A nanobody against an anti-sigma factor antagonist

The surface our nanobody covers is mostly helical, a patch of leucines and isoleucines with polar and acidic residues around its rim. It belongs to an anti-sigma factor antagonist from Planctomycetota. None of these binders has been made or tested, and every structure and outcome is computed.

Here is the target: MQKRRVKMAGLKIRMKKLGDGAVLLVVSGYLDAHTFEEMEKVMERLFDANIYKIIVDMSQLSYISSAGAGVFISKVGQATENGGNIVFLRPSEPVMEVFDLLGLTQIFPIVYSEKEALAQFGLAP

And here is the starting nanobody: EVQLVESGGRLVRTGGSLRLSCAASGFTSNIINIGWFRQAPGKEREVVAAIRVSTGKPTHASFVKGRFTISRDNAKNTVYLQMNSLKPEDTAVYYCAAIARLPGSRTGLKLYWGQGTQVTVSS

In silico complex, binder last:
């Protein structure tokens, strides 16, 4: 295993503020038992700042485990109780298999364009 | 408050069959999805199969399609995993898991786990 790949392996989260209490999180890499705490900390910081409208762009996410999905399961109640939601943008087919098996497709909005994601919160492109 | 108890794990030979059971109790009306995960030594838990409680619709991971079948007893909160054509790579602890609504919360969810049952497939 290359040392650079070990340092680059894991999760990267980039944030874009969208206004009106909304953010876009662009996630890449692996969201699993080794990386889920980074996502959890980001979500907690957003909630501490009263940001409850969250779009998670998964187009570059290679893998999600049950531990990774568990972050969103544990946080969606707080988001929705505060007038927001967690919206998944462009999950891959492997990620969708995990979501479907966990039943998350009945809980979370899943969309395939940024325009649809913004529309979940009444936001214009 | 949801409790999950697995049974049926044992040693079987390659090519053999085995049926796992998971009995759910507690606030079972709050369960929205229930199924099976497995964890081989040194690996993360991975989803194997699940059933959406409201419809009874099963889903299976692609790596077990054609070999494993999840089913549910409609009268009981019990799910089964029928495992056929077992391979040594199926050796793992198999966990029952459920997603359920938290009592007293309109939108809160929790993922519940059983204790696990060991399945060992010998060559």
């Amino acid at each position: 295993m290359q040392k650079r790949r070990v340092k680059m392996a894991g999760l990267k989260i980039r944030m874009k503020k969208l206004g009106d209490g909304a953010v876009l999180l662009v996630v890449s890499g692996y969201l699993d038992a080794h990386t889920f705490e980074e996502m959890e900390k980001v979500m907690e910081r957003l909630f501490d700042a009263n940001i409850y409208k969250i779009i998670v762009d998964m187009s570059q996410l290679s893998y999600i485990s049950s531990a990774g999905a568990g972050v969103f399961i544990s946080k969606v109640g707080q988001a929705t109780e505060n007038g927001g939601n967690i919206v998944f943008l462009r999950p891959s087919e492997p990620v969708m298999e995990v979501f479907d098996l966990l039943g998350l497709t009945q809980i979370f909005p899943i969309v395939y364009s940024e325009k649809e994601a913004l529309a979940q919160f009444g936001l214009a492109p | 408050e949801v409790q999950l108890v697995e049974s049926g794990g044992r040693l079987v030979r390659t090519g053999g069959s085995l049926r796992l059971s998971c009995a759910a109790s507690g606030f079972t009306s709050n369960i929205i999805n229930i199924g099976w995960f497995r964890q081989a030594p040194g690996k993360e838990r991975e989803v194997v199969a699940a059933i959406r409680v409201s419809t009874g619709k099963p889903t299976h991971a692609s790596f077990v399609k054609g070999r494993f079948t999840i089913s549910r007893d409609n009268a009981k909160n019990t799910v089964y995993l029928q495992m056929n054509s077992l391979k040594p790579e199926d050796t793992a602890v198999y966990y029952c898991a459920a997603i359920a609504r938290l009592p007293g919360s309109r939108t809160g969810l929790k993922l519940y786990w059983g204790q696990g049952t060991q399945v060992t497939v010998s060559s």

We number each chain sequentially, without an antibody numbering scheme. At the start, all three CDR loops touch the target, as does the framework. Each variant is built on the best design so far, which we call the baseline, and is compared with it.

1. We begin with S to Q at position 54, in CDR2, and the predicted interaction keeps the strength of the baseline. The serine only grazes target Q106, and the glutamine finds no lasting partner. Nearby, binder R52 trades target Q106 for a salt bridge with target D100, to no net benefit. We keep the serine.

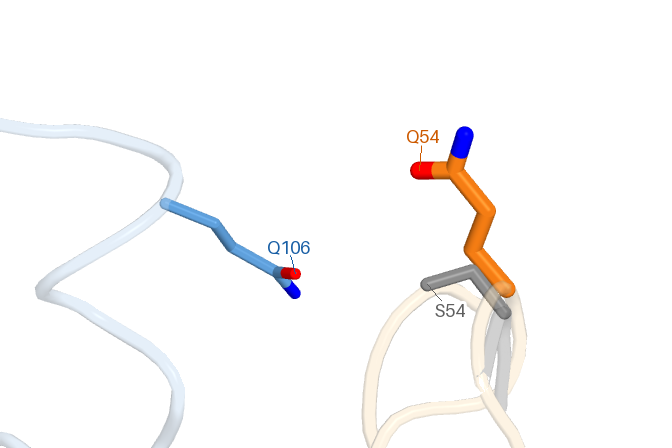
S to Q at position 54, with the old side chain in gray, the new one in orange and target Q106 in blue. Each close-up shows one of several predicted models, with close polar atoms joined by dashes; a bond that most other predictions lack is treated as absent in the text.

2. Under S to L at position 54, the computed affinity hardly moves. Leucine also makes no steady contact, and binder R52 again pairs with target D100. With polar and greasy replacements faring alike, this position seems too peripheral to matter much. The serine stays.

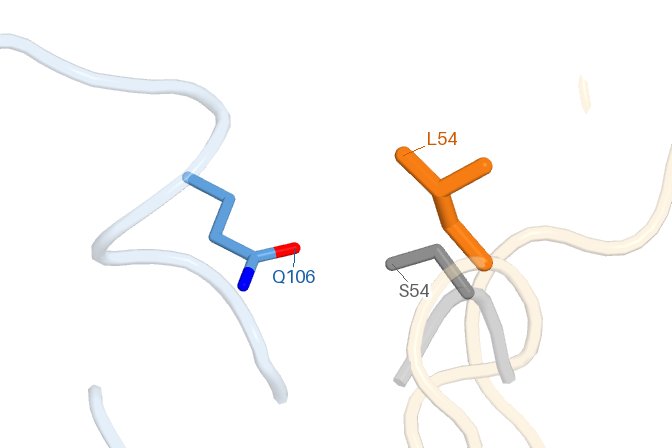
S to L at position 54, shown with target Q106.

3. Following I to F at position 99, in CDR3, the nanobody is expected to bind less tightly. The isoleucine lightly brushes target I73, L102 and L104. The ring may be too bulky there, but the variant cannot be placed reliably on the target, so we have no contacts to confirm that. We keep the isoleucine.

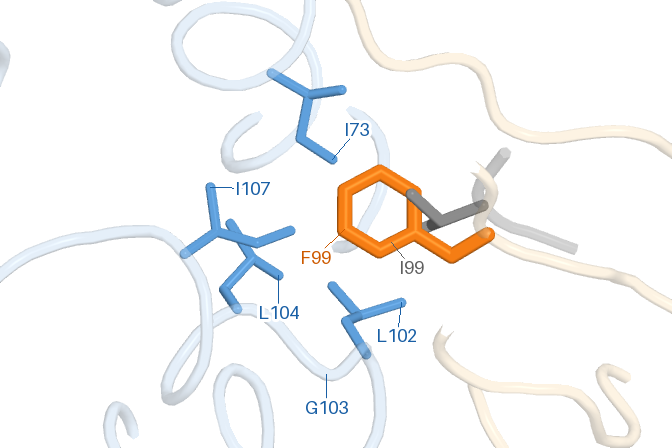
I to F at position 99, with target I73, L102, G103, L104 and I107.

4. If we made I to V at position 32, in CDR1, predicted binding would probably be untouched. Both side chains rest against target I107, so that contact apparently survives the loss of a methyl group. The baseline stands.

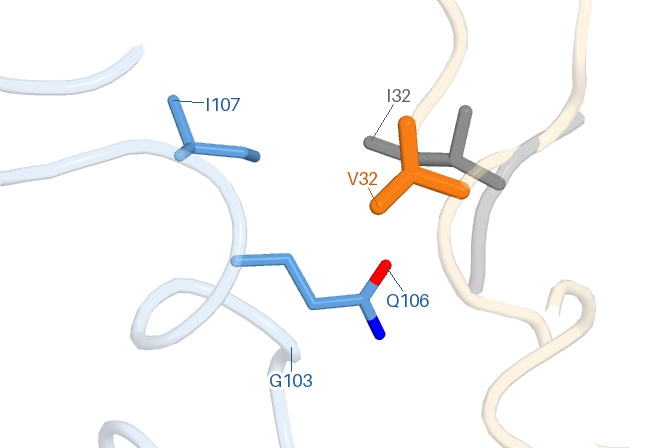
I to V at position 32, with target G103, Q106 and I107.

5. Introduced into CDR2, T to L at position 59 gives an improved modelled affinity. Both residues lie against target L101, but leucine offers a larger, wholly nonpolar surface, which probably suits that neighbor better. The gain comes even though binder R52 loses its hydrogen bond to target Q106. This becomes our baseline.

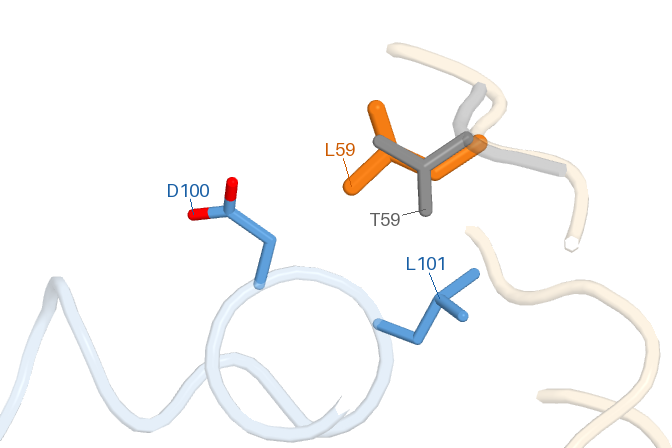
T to L at position 59, with target D100 and L101.

6. We evaluate I to W at position 99, and the prediction is unfavorable. In this baseline the isoleucine sits against target I73 and L102. Tryptophan keeps both and adds a hydrogen bond to the L102 backbone. Other contacts appear too, but binder N33 loses its packing with target L102, and binder E44 with target D32. Both aromatics tried here do worse, which suggests limited room. The isoleucine stays.

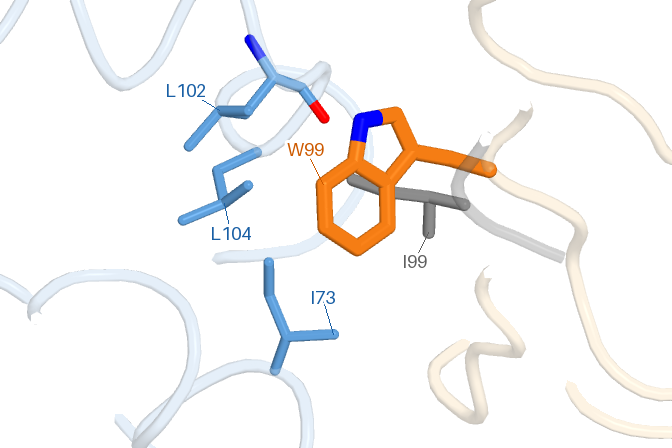
I to W at position 99, with target I73, L102 and L104.

7. With R to T at position 52, in CDR2, the modelled interaction is about as strong as the baseline's. Threonine leans on target Q106 as arginine does, while binder T107 picks up target G77 and E81. The long, charged side chain appears dispensable, but with no clear gain we retain it.

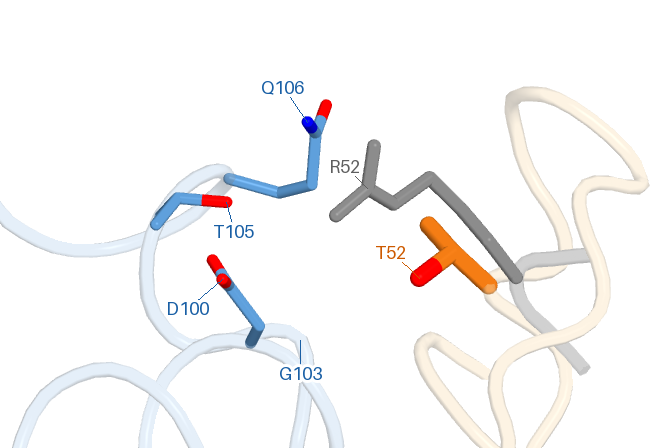
R to T at position 52, with target D100, G103, T105 and Q106.

8. Under L to N at position 109, in CDR3, the predicted affinity moves downward. Leucine presses against target I107, whereas asparagine only skims target I73, V76 and I107. A polar amide is probably a poor guest among these hydrocarbons, giving up packing with no hydrogen bond in return. We keep the leucine.

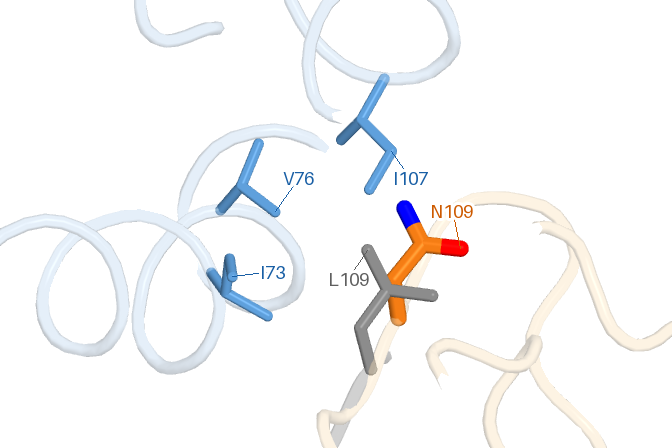
L to N at position 109, with target I73, V76 and I107.

9. Following L to F at position 59, the nanobody is predicted to bind far less tightly. The ring still meets target L101 and now also abuts the acidic D100, while binder S62 loses a hydrogen bond to target E97. Since leucine helps here, the likely trouble is the ring's size and rigid shape. Leucine remains.

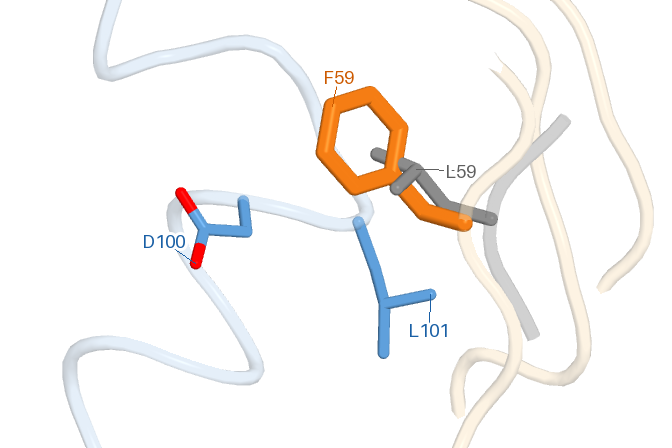
L to F at position 59, with target D100 and L101.

10. If we made L to G at position 109, computed binding would probably be about the same. The leucine's contact with target I107 goes, the nanobody shifts, and glycine forms a backbone-to-backbone hydrogen bond with target Q106. Binder I99 moves from target L102 to I107, binder N33 bonds to the backbone of target D100, and binder S62 lets go of target E97. This rearrangement may supply the compensation that asparagine lacks. The baseline is unchanged.

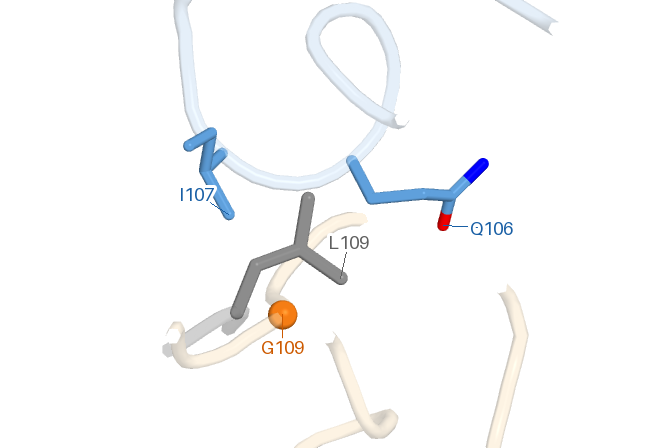
L to G at position 109, with the old binder laid onto the new pose and target Q106 and I107 drawn.

11. Introduced into CDR2, A to F at position 50 severely compromises the predicted affinity. Alanine scarcely reaches target L101. Phenylalanine contacts target L102, and binder R52 regains its hydrogen bond to target Q106, but binder N33 loses its bond to the backbone of target L101. The ring plausibly acts as a wedge in a tight space, and we keep the alanine.

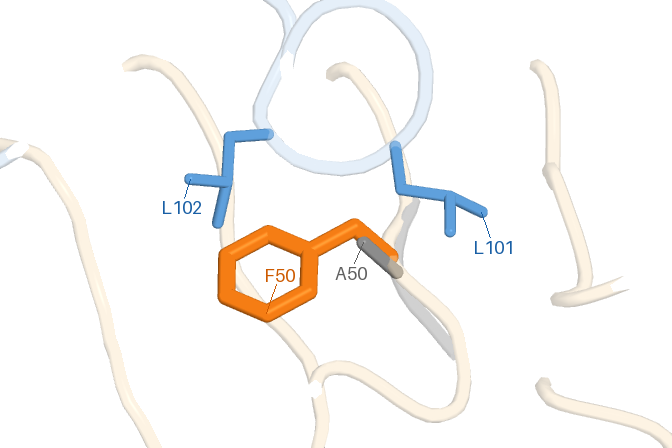
A to F at position 50, with target L101 and L102.

12. We evaluate N to R at position 33, in CDR1, and the prediction is strongly unfavorable. Asparagine hydrogen bonds to the backbone of target L101 and L102 and nestles against L102 and G103. The arginine variant has no trustworthy bound arrangement, so we can only infer that a long, charged chain cannot reproduce that close fit. Asparagine stays.

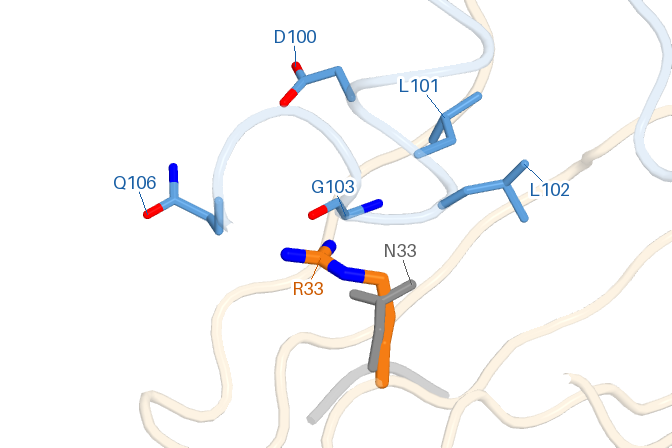
N to R at position 33, with target D100, L101, L102, G103 and Q106.

13. With I to M at position 32, the computed interaction gains strength over the baseline. Methionine keeps the contact with target I107 and extends to Q106, so its flexible length seems to offer reach that isoleucine and valine lack. Elsewhere, binder N33 gains a bond to the backbone of target D100 and binder A50 settles against target L101, though binder I99 leaves target L102. We carry methionine forward.

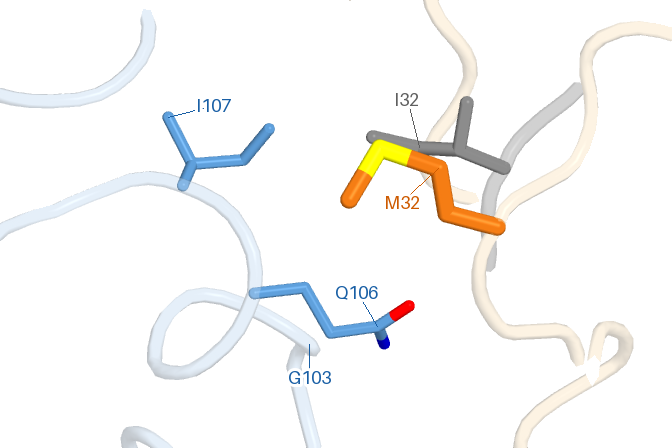
I to M at position 32, with target G103, Q106 and I107.

14. Under L to W at position 111, in CDR3, the modelled affinity moves upward. Leucine has no consistent contact, while tryptophan reaches target I73 and L102. Binder V47 also gains target L102, although binder N33 stops packing there and binder I99 loses target I73. Tryptophan meets these same two residues from position 99, so the difference is probably that here it has room. It joins the baseline.

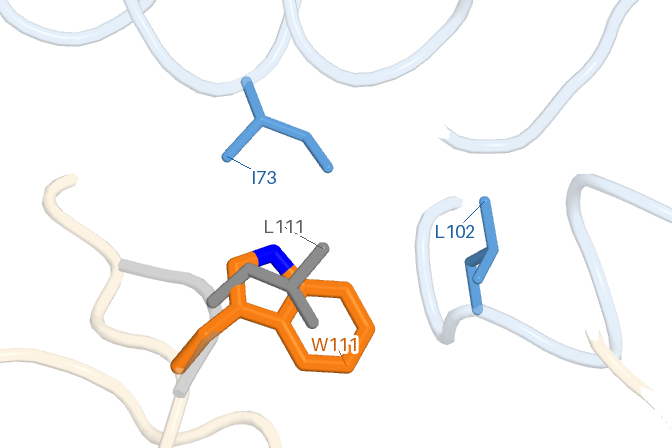
L to W at position 111, with target I73 and L102.

15. Following T to V at position 107, in CDR3, the nanobody is expected to bind about as tightly as the baseline. Valine has nearly the shape of threonine and keeps its packing with target V76, T80 and I107, but cannot make its hydrogen bond to T80. Shape apparently matters more here than the hydroxyl. We stay with threonine.

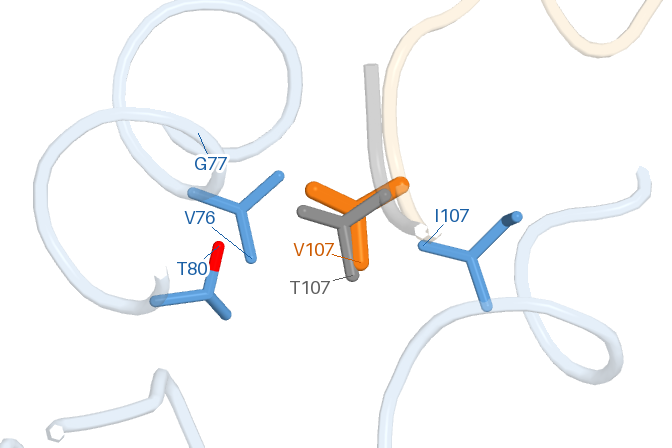
T to V at position 107, with target V76, G77, T80 and I107.

16. If we made N to W at position 33, predicted binding would probably be badly compromised. Asparagine now hydrogen bonds to target Q106 and to the backbone of target D100 and L101. With tryptophan, as with arginine, no dependable placement emerges, which again suggests that this spot needs a compact polar group. We keep the asparagine.

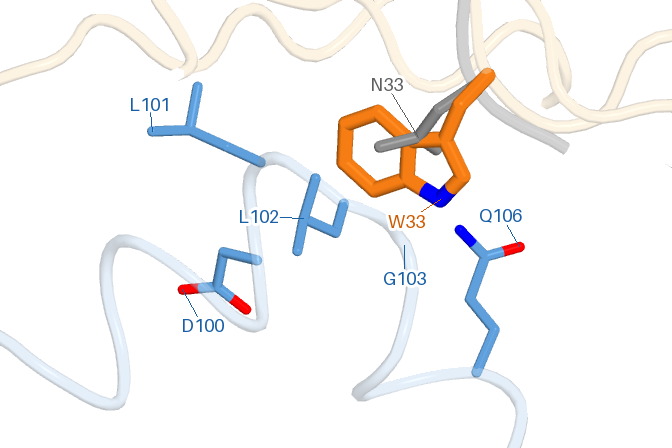
N to W at position 33, with the variant laid onto the earlier design's pose and target D100, L101, L102, G103 and Q106 drawn.

The best design, then, combines T to L at position 59, I to M at position 32 and L to W at position 111. It is predicted to bind far better than the starting nanobody, and its interface is modelled with confidence.

Here is its sequence: EVQLVESGGRLVRTGGSLRLSCAASGFTSNIMNIGWFRQAPGKEREVVAAIRVSTGKPLHASFVKGRFTISRDNAKNTVYLQMNSLKPEDTAVYYCAAIARLPGSRTGLKWYWGQGTQVTVSS

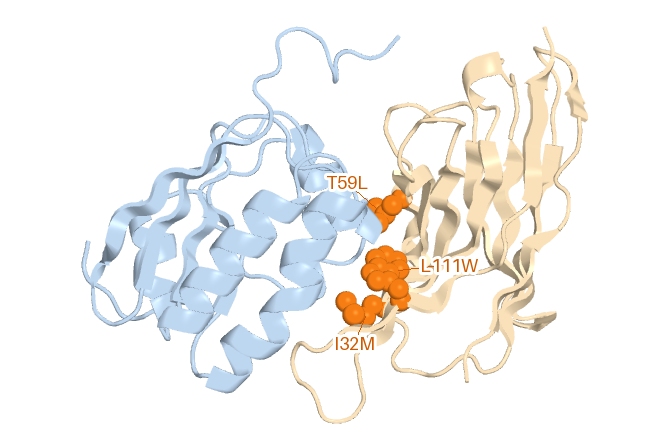
The whole final complex, with the target in pale blue, the binder in pale orange and the side chains that differ from the start as orange spheres.

So what does this target want? The predictions favor nonpolar side chains sized to their space: on the binder, leucine at 59 against target L101, methionine at 32 across target Q106 and I107, and tryptophan at 111 over target I73 and L102. They also favor keeping the binder's compact N33 to bond with the target's backbone, a small residue at 50 and an aliphatic one at 99. Framework residues F37, E44, R45, V47 and S62 contribute contacts too, though no variant tests them.

Binder positions 52, 54 and 107 tolerate the replacements tried, and 109 accepts leucine or, with a shift in pose, glycine. The predictions steer us away from asparagine at 109, from aromatic rings at 99, and above all from phenylalanine at 50 or 59 and large side chains at 33.